Client: The target is excreted virulence factor EspC (type VII ESX diderm) from Tsukamurella pulmonis.

Target sequence: MRPTSAEVPAAVIDPLDLNAAVAVLGAAVEEAHRKARIVLHHLGGDGRGLTTASSMSVPELLASVRHNVELVEQALADAHSWVFGANRYVKKLESGDRQ

Starting minibinder: SKGEEIAEFFHDYKEYLKEEFLKADSFRKETLVKHAKHIFKKNISALIKDAEGDPKLKELLEEIKESYEDFLEFAKENQ

This is the structural model for those sequences.
Amino acid sequence: MRPTSAEVPAAVIDPLDLNAAVAVLGAAVEEAHRKARIVLHHLGGDGRGLTTASSMSVPELLASVRHNVELVEQALADAHSWVFGANRYVKKLESGDRQ
Amino acid sequence: SKGEEIAEFFHDYKEYLKEEFLKADSFRKETLVKHAKHIFKKNISALIKDAEGDPKLKELLEEIKESYEDFLEFAKENQ
Repeated sequence: MRPTSAEVPAAVIDPLDLNAAVAVLGAAVEEAHRKARIVLHHLGGDGRGLTTASSMSVPELLASVRHNVELVEQALADAHSWVFGANRYVKKLESGDRQ
Repeated sequence: SKGEEIAEFFHDYKEYLKEEFLKADSFRKETLVKHAKHIFKKNISALIKDAEGDPKLKELLEEIKESYEDFLEFAKENQ
């Protein structure tokens, strides 16, 4: 068994590359939230077409799906603020080059 | 100070939310309001107990509340 040691190049992290990576992350978070909202939209319908027999009633199943997707929405709001925070610090790096 | 940095972060965040709100369609406007409600309420709730015995934390809590209320009022006025 050998330890794998990642060799870090001498190159410094380019603020432009970091900015682009944060932007891609932000777009992914926005898209994930849009998909969660689409699920919640379908759950907000009248429920026709959801006729199943299971150990849980249909209303109980729908409530459970809604609860979990609402938790996903909250996590995505957290992620949104963290992406904002990351971008804010990238901007400080760009301006903080000066002493 | 740490408290001043935290208050500035939330001030900057609500200003960012205002900028994004003006550009957003109605769907995203609603999403931005959900983001604000979650983030601000969570952080306000986390500070309430600690602020009871600490004037500095009470001031921080009020600044965060002001940023929150400012955004909500802005969103209401710019539907």

Consultant: Every structure and change in binding discussed here is a prediction, not a measurement.

Client: The first candidate changes the binder's phenylalanine 9 to tyrosine and tyrosine 16 to phenylalanine in helix 1, and lysine 34 to asparagine in helix 2. How does it fare?

Consultant: It comes out behind in the prediction, so the starting design remains the current lead. Neither has a reliable placement on the target, so no contacts can explain the difference.

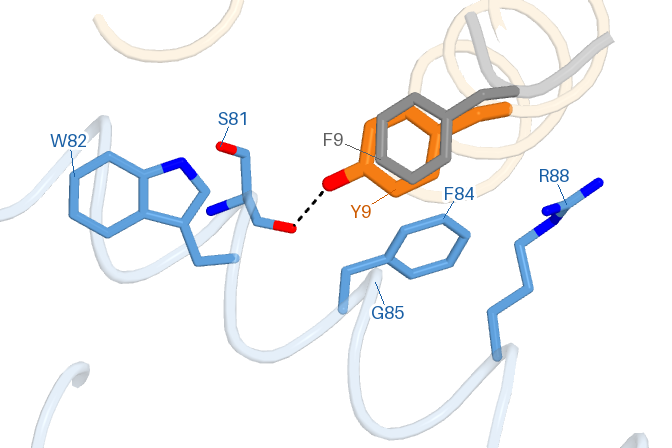
Phenylalanine 9 to tyrosine near target Phe84 and Arg88, with the old side chain gray, the new one orange and target residues blue. Throughout, dashed lines are the polar contacts of just the one model drawn; the discussion ignores those that don't recur across predictions.

Client: What about phenylalanine 10 to methionine, phenylalanine 27 to aspartate, histidine 35 to isoleucine and leucine 60 to tyrosine?

Consultant: Predicted binding is stronger, and this becomes the current lead, now with a defined pose. On helix 2, Asp27 forms salt bridges with target Arg34 and Arg37, plus a backbone hydrogen bond to the latter. Ile35 rests against target His33, Ala77 and His80. Met10 in helix 1 and Tyr60 in helix 3 make no lasting target contact. An acid facing arginines and a nonpolar side chain covering alanine plausibly help, though no replacement is tested alone.

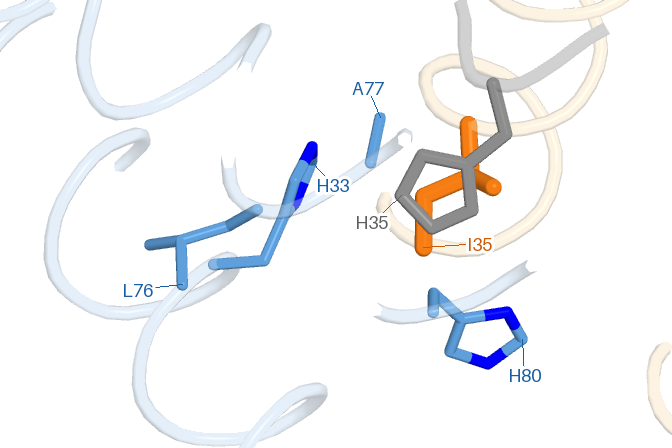
Histidine 35 to isoleucine, with target His33, Ala77 and His80.

Client: Next come serine 26 to aspartate and threonine 31 to glutamine in helix 2, with glutamate 69 to lysine in helix 3.

Consultant: The calculation favors them, and all are carried forward. Thr31 touches target His33 and hydrogen-bonds to Arg37; the longer Gln31 lies against both and hydrogen-bonds to His33 and the target's Glu30 backbone. That reach may outweigh the loss of binder Asp27's backbone hydrogen bond and binder Arg28's packing against target Glu30. Positions 26 and 69 have no consistent target contact before or after.

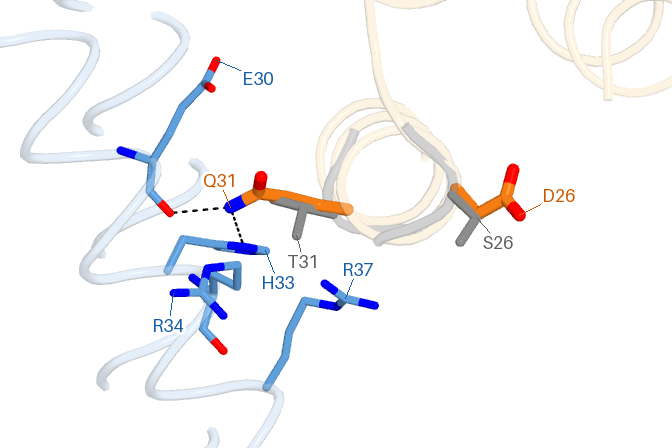
Threonine 31 to glutamine and serine 26 to aspartate, with target Glu30, His33 and Arg37.

Client: And tyrosine 16 to tryptophan, leucine 17 to asparagine and lysine 34 to glutamate?

Consultant: Predicted binding is much weaker, with no dependable pose. In the current lead, Tyr16 leans on target Phe84, Leu17 grazes target His80, and Lys34 pairs with target Glu73. Glutamate would put like charges together there, although a bulkier ring at 16 or a polar group at 17 could also hurt.

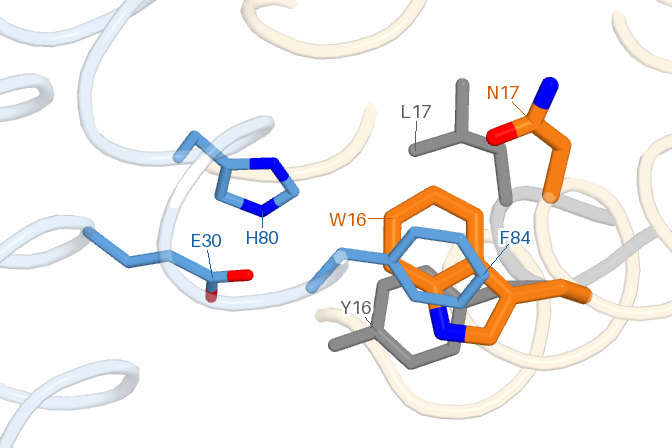
Tyrosine 16 to tryptophan and leucine 17 to asparagine, overlaid on the earlier pose near target His80 and Phe84.

Client: How about phenylalanine 9 to methionine, aspartate 12 to glutamate and leucine 32 to histidine?

Consultant: This candidate falls far behind in the prediction and cannot be placed reliably. Binder Phe9 covers target Ser81, Phe84, Gly85 and Arg88, while binder Asp12 touches Phe84 and forms a salt bridge with Arg88. Flexible methionine may cover that patch less well than a flat ring. Binder Leu32 only brushes the target, so histidine might instead disturb the binder's own packing.

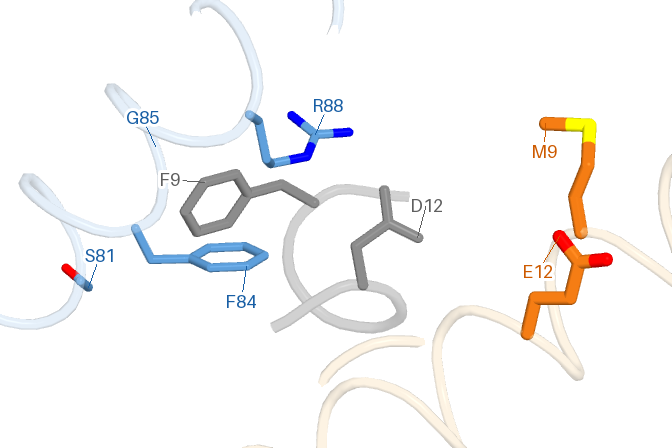
Phenylalanine 9 to methionine and aspartate 12 to glutamate, overlaid on the earlier pose near target Phe84 and Arg88.

Client: What happens with aspartate 12 to asparagine, tyrosine 16 to asparagine and isoleucine 39 to leucine?

Consultant: They are strongly disfavored by the calculation, and the pose becomes uncertain. Asn12 lacks the charge that pairs with target Arg88, and Asn16 lacks the ring that meets target Phe84. Leucine also branches differently from helix 2's Ile39, which fits against target Ala77 and Ser81. Any of these could contribute.

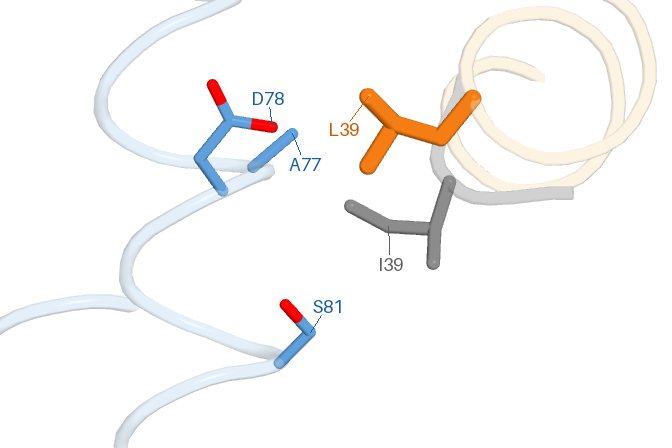
Isoleucine 39 to leucine, overlaid on the earlier pose near target Ala77 and Ser81.

Client: Consider aspartate 12 to proline, aspartate 27 to glutamate, glutamate 30 to leucine and isoleucine 39 to valine.

Consultant: Predicted binding is far weaker, without a settled pose. Proline removes the acid facing target Arg88 and probably distorts helix 1, while Leu30 cannot keep the salt bridge to target Arg37. These changes may mask whatever the milder replacements at 27 and 39 do.

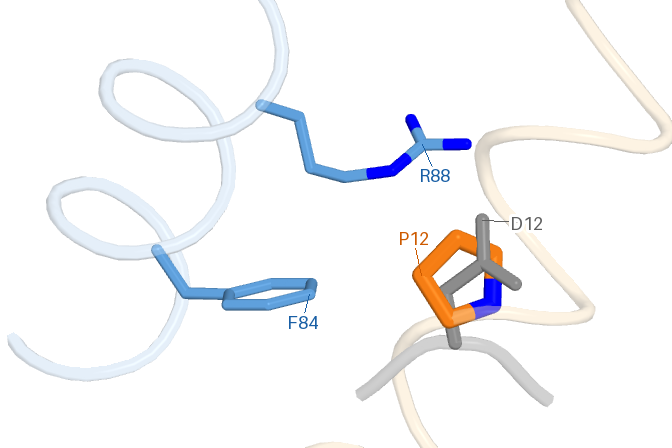
Aspartate 12 to proline, overlaid on the earlier pose near target Phe84 and Arg88.

Client: What of tyrosine 16 to leucine, arginine 28 to lysine, glutamate 30 to arginine and glutamine 31 to arginine?

Consultant: The prediction puts this far behind, with no trustworthy placement. In the current lead, Arg28 pairs with target Glu30, while the binder's own Glu30 and Gln31 meet target Arg37. Lysine keeps the charge at 28, but the new arginines would likely repel Arg37. The ring against target Phe84 goes too.

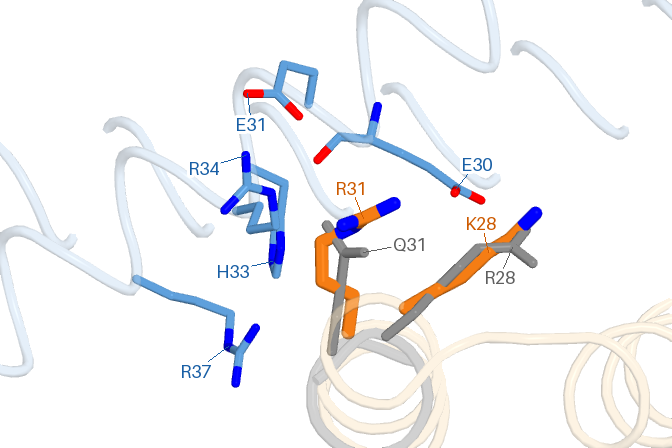
Glutamine 31 to arginine and arginine 28 to lysine, overlaid on the earlier pose near target Glu30, His33 and Arg37.

Client: Then leucine 17 to isoleucine, aspartate 27 to glutamate and histidine 38 to serine?

Consultant: The calculation heavily disfavors them and finds no clear pose. His38 on helix 2 lies against target Gln74 and Ala77 and hydrogen-bonds to Asp78; serine is probably too short for that. The other replacements keep their chemistry but could alter the fit near target His80 and Arg37.

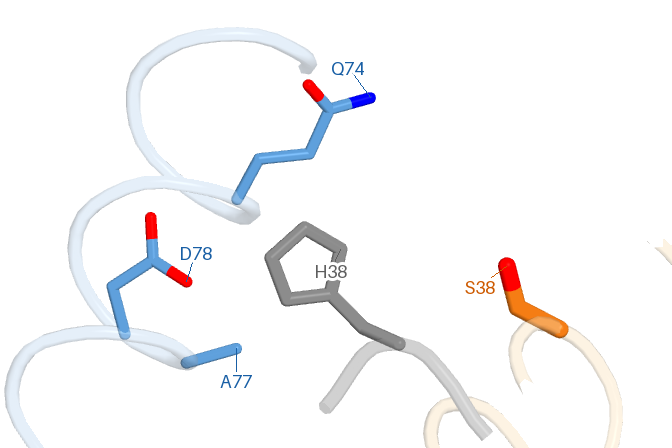
Histidine 38 to serine, overlaid on the earlier pose near target Gln74, Ala77 and Asp78.

Client: How do aspartate 12 to glutamate, aspartate 27 to tryptophan and glutamate 30 to aspartate compare?

Consultant: Predicted binding is weaker. Glu12 and Asp30 preserve the salt bridges to target Arg88 and Arg37, respectively, while Trp27 trades a salt bridge for packing against target Arg34, Arg37 and Ile38. Binder Glu5 gains links to target Arg88 and Tyr89, but binder Gln31, Lys34 and Lys42 lose interactions with target Arg37, Glu73 and Asp78. The gains apparently fail to repay the losses along helix 2.

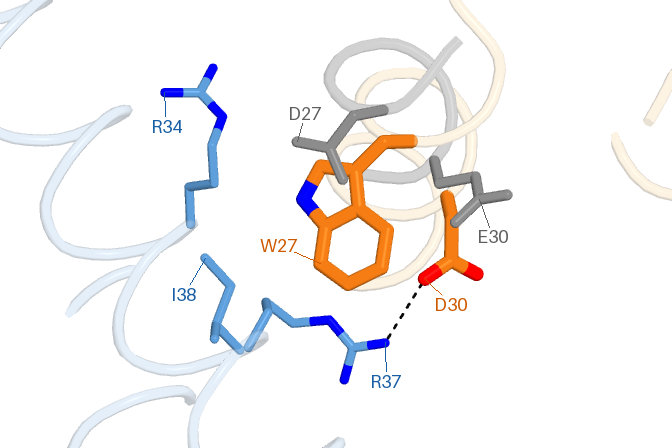
Aspartate 27 to tryptophan and glutamate 30 to aspartate, with target Arg34, Arg37 and Ile38.

Client: And lysine 14 to arginine, isoleucine 39 to valine and glutamate 52 to lysine?

Consultant: This candidate comes out far ahead in the prediction and becomes the current lead. The smaller Val39 still touches target Ser81 but no longer Ala77, and binder Lys34 loses its salt bridge to target Glu73. Neither Arg14 in helix 1 nor Lys52 in a loop holds a target contact. The contacts do not explain the gain, and valine cannot be credited alone.

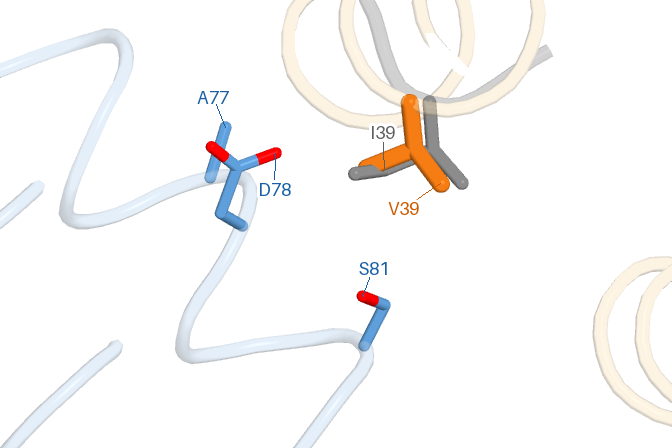
Isoleucine 39 to valine, with target Ala77, Asp78 and Ser81.

Client: What about phenylalanine 9 to arginine, leucine 17 to glutamine and glutamine 31 to histidine?

Consultant: Predicted binding is much weaker, and the placement is unreliable. Arg9 would bring positive charge beside target Arg88, where the ring sits. Histidine may not reproduce Gln31's hydrogen bonds, which now reach target Arg34 as well, and Gln17 makes a nonpolar position near target His80 polar.

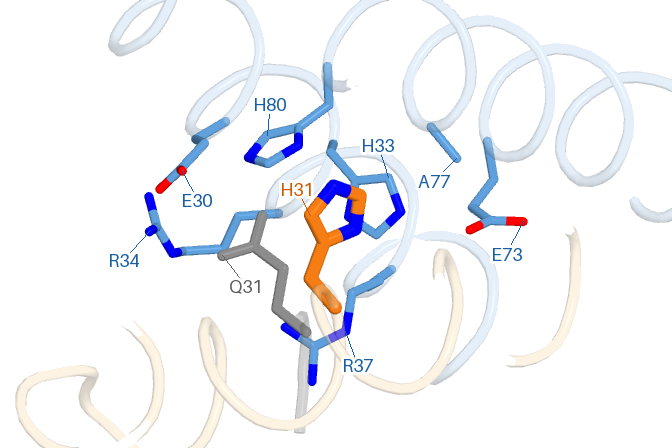
Glutamine 31 to histidine, overlaid on the earlier pose near target Glu30, His33, Arg34 and Arg37.

Client: Take tyrosine 13 to leucine, glutamine 31 to arginine and leucine 32 to glutamate.

Consultant: These are strongly disfavored by the calculation, leaving no firm pose. Tyr13 on helix 1 hydrogen-bonds to target His80 and nestles against it, Ser81 and Phe84; leucine offers neither ring nor hydroxyl. Arg31 would again face target arginines, and Glu32 adds an acid near target Glu30, so the blame may be shared.

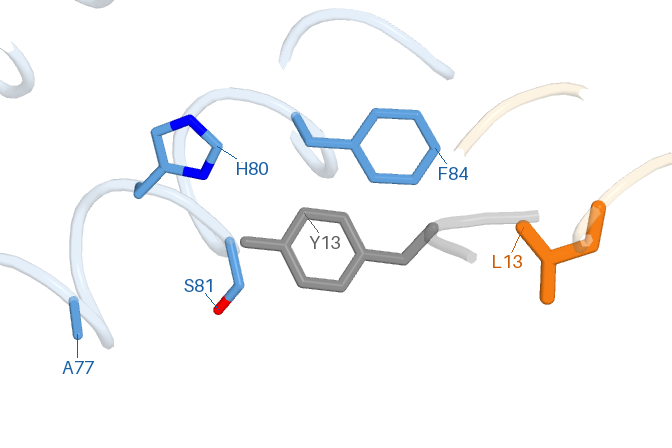
Tyrosine 13 to leucine, overlaid on the earlier pose near target His80, Ser81 and Phe84.

Client: How about aspartate 12 to valine, tyrosine 13 to histidine, tyrosine 16 to asparagine and glutamate 30 to lysine?

Consultant: They land far behind in the prediction, with the pose unresolved. Binder Asp12, Tyr13 and Tyr16 all contact target Phe84, so its surroundings probably come apart. The acids pairing with target Arg88 and Arg37 also disappear.

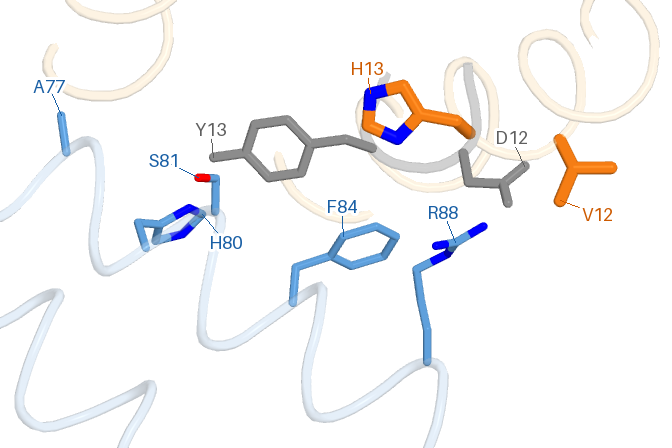
Tyrosine 13 to histidine and aspartate 12 to valine, overlaid on the earlier pose near target His80, Phe84 and Arg88.

Client: And phenylalanine 9 to serine, tyrosine 16 to isoleucine and isoleucine 35 to serine?

Consultant: Far weaker binding is predicted, with no convincing placement. Small polar serines likely leave bare the target surfaces that binder Phe9 and Ile35 cover, around Gly85 and Ala77. Ile16 stays nonpolar but has no ring for target Phe84.

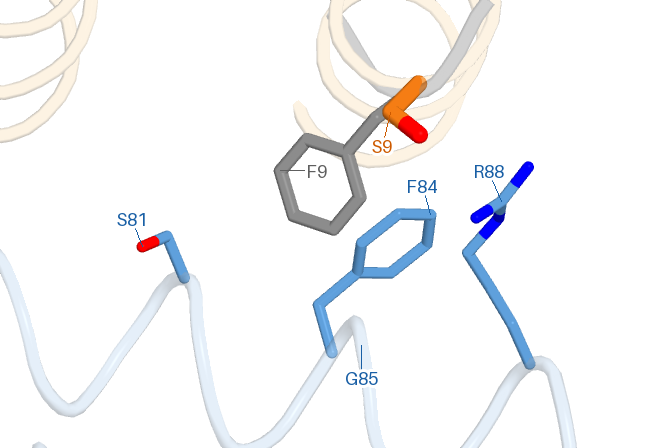
Phenylalanine 9 to serine, overlaid on the earlier pose near target Phe84, Gly85 and Arg88.

Client: What follows from arginine 28 to leucine and serine 45 to lysine in helix 2, with leucine 57 to asparagine in helix 3?

Consultant: The calculation disfavors this by a wide margin. Arg28's salt bridge with target Glu30 gives way to a glancing leucine contact, although binder Gln31 gains packing against target Arg34. The lost charge pair is a plausible cause. Positions 45 and 57 have no stable target contact, but Asn57 could weaken the binder's fold.

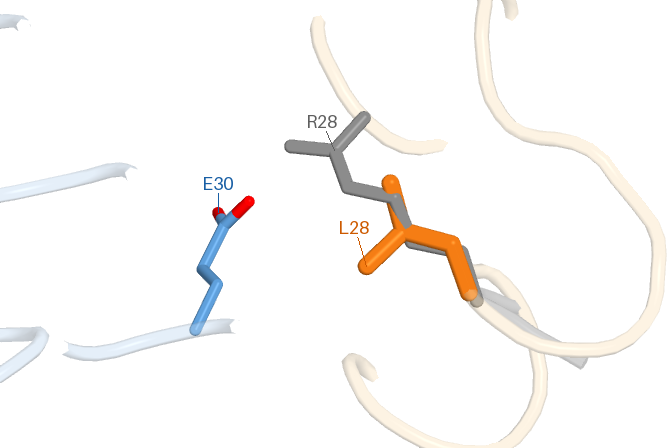
Arginine 28 to leucine, with target Glu30.

Client: What about tyrosine 16 to lysine, glutamate 30 to leucine and valine 39 to methionine?

Consultant: Predicted binding is much weaker, and no reliable pose emerges. The binder gives up a ring against target Phe84 and an acid facing target Arg37, while methionine may be too long for valine's place against target Ser81.

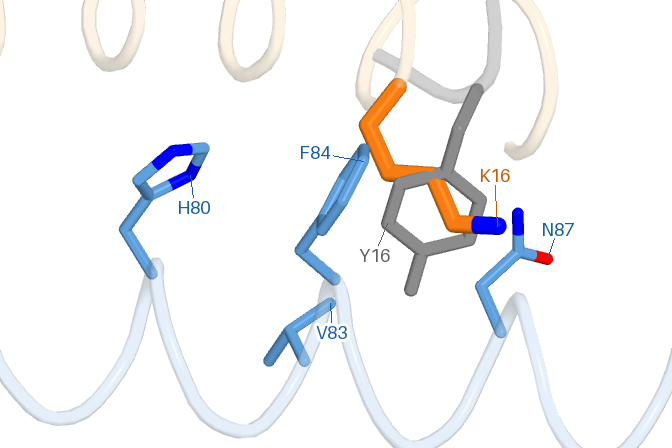
Tyrosine 16 to lysine, overlaid on the earlier pose near target His80 and Phe84.

Client: Which design is best overall?

Consultant: The current lead, far ahead of the start in the prediction and with a confidently modelled interface. It carries the replacements Met10, Arg14, Asp26, Asp27, Gln31, Ile35, Val39, Lys52, Tyr60 and Lys69.

Its sequence: SKGEEIAEFMHDYREYLKEEFLKADDDRKEQLVKIAKHVFKKNISALIKDAKGDPKLKEYLEEIKESYKDFLEFAKENQ

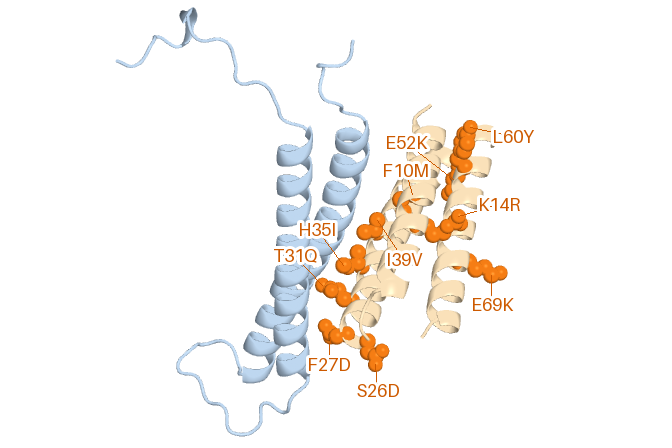
The final complex, with the target pale blue, the binder pale orange and side chains that differ from the start as orange spheres.

Client: So what does this target want from a binder?

Consultant: On helix 1, the predictions favor aromatic Phe9, Tyr13 and Tyr16 around target Phe84, with an acid at 12 for target Arg88. On helix 2, they favor complementary charges: Asp27 and Glu30 toward the target's Arg34 and Arg37 patch, Arg28 toward target Glu30, and Lys42 toward target Asp78. Binder Gln31 and His38 supply hydrogen bonds, while nonpolar Ile35 and compact Val39 cover target Ala77 and Ser81.

Because the replacements come in groups, each preference is an inference. With that caution, the predictions favor avoiding proline in helix 1, positive charge at 9, 30 or 31, serine at 35 or 38, and the loss of the charged groups at 12, 27, 28 and 30 or the rings around target Phe84.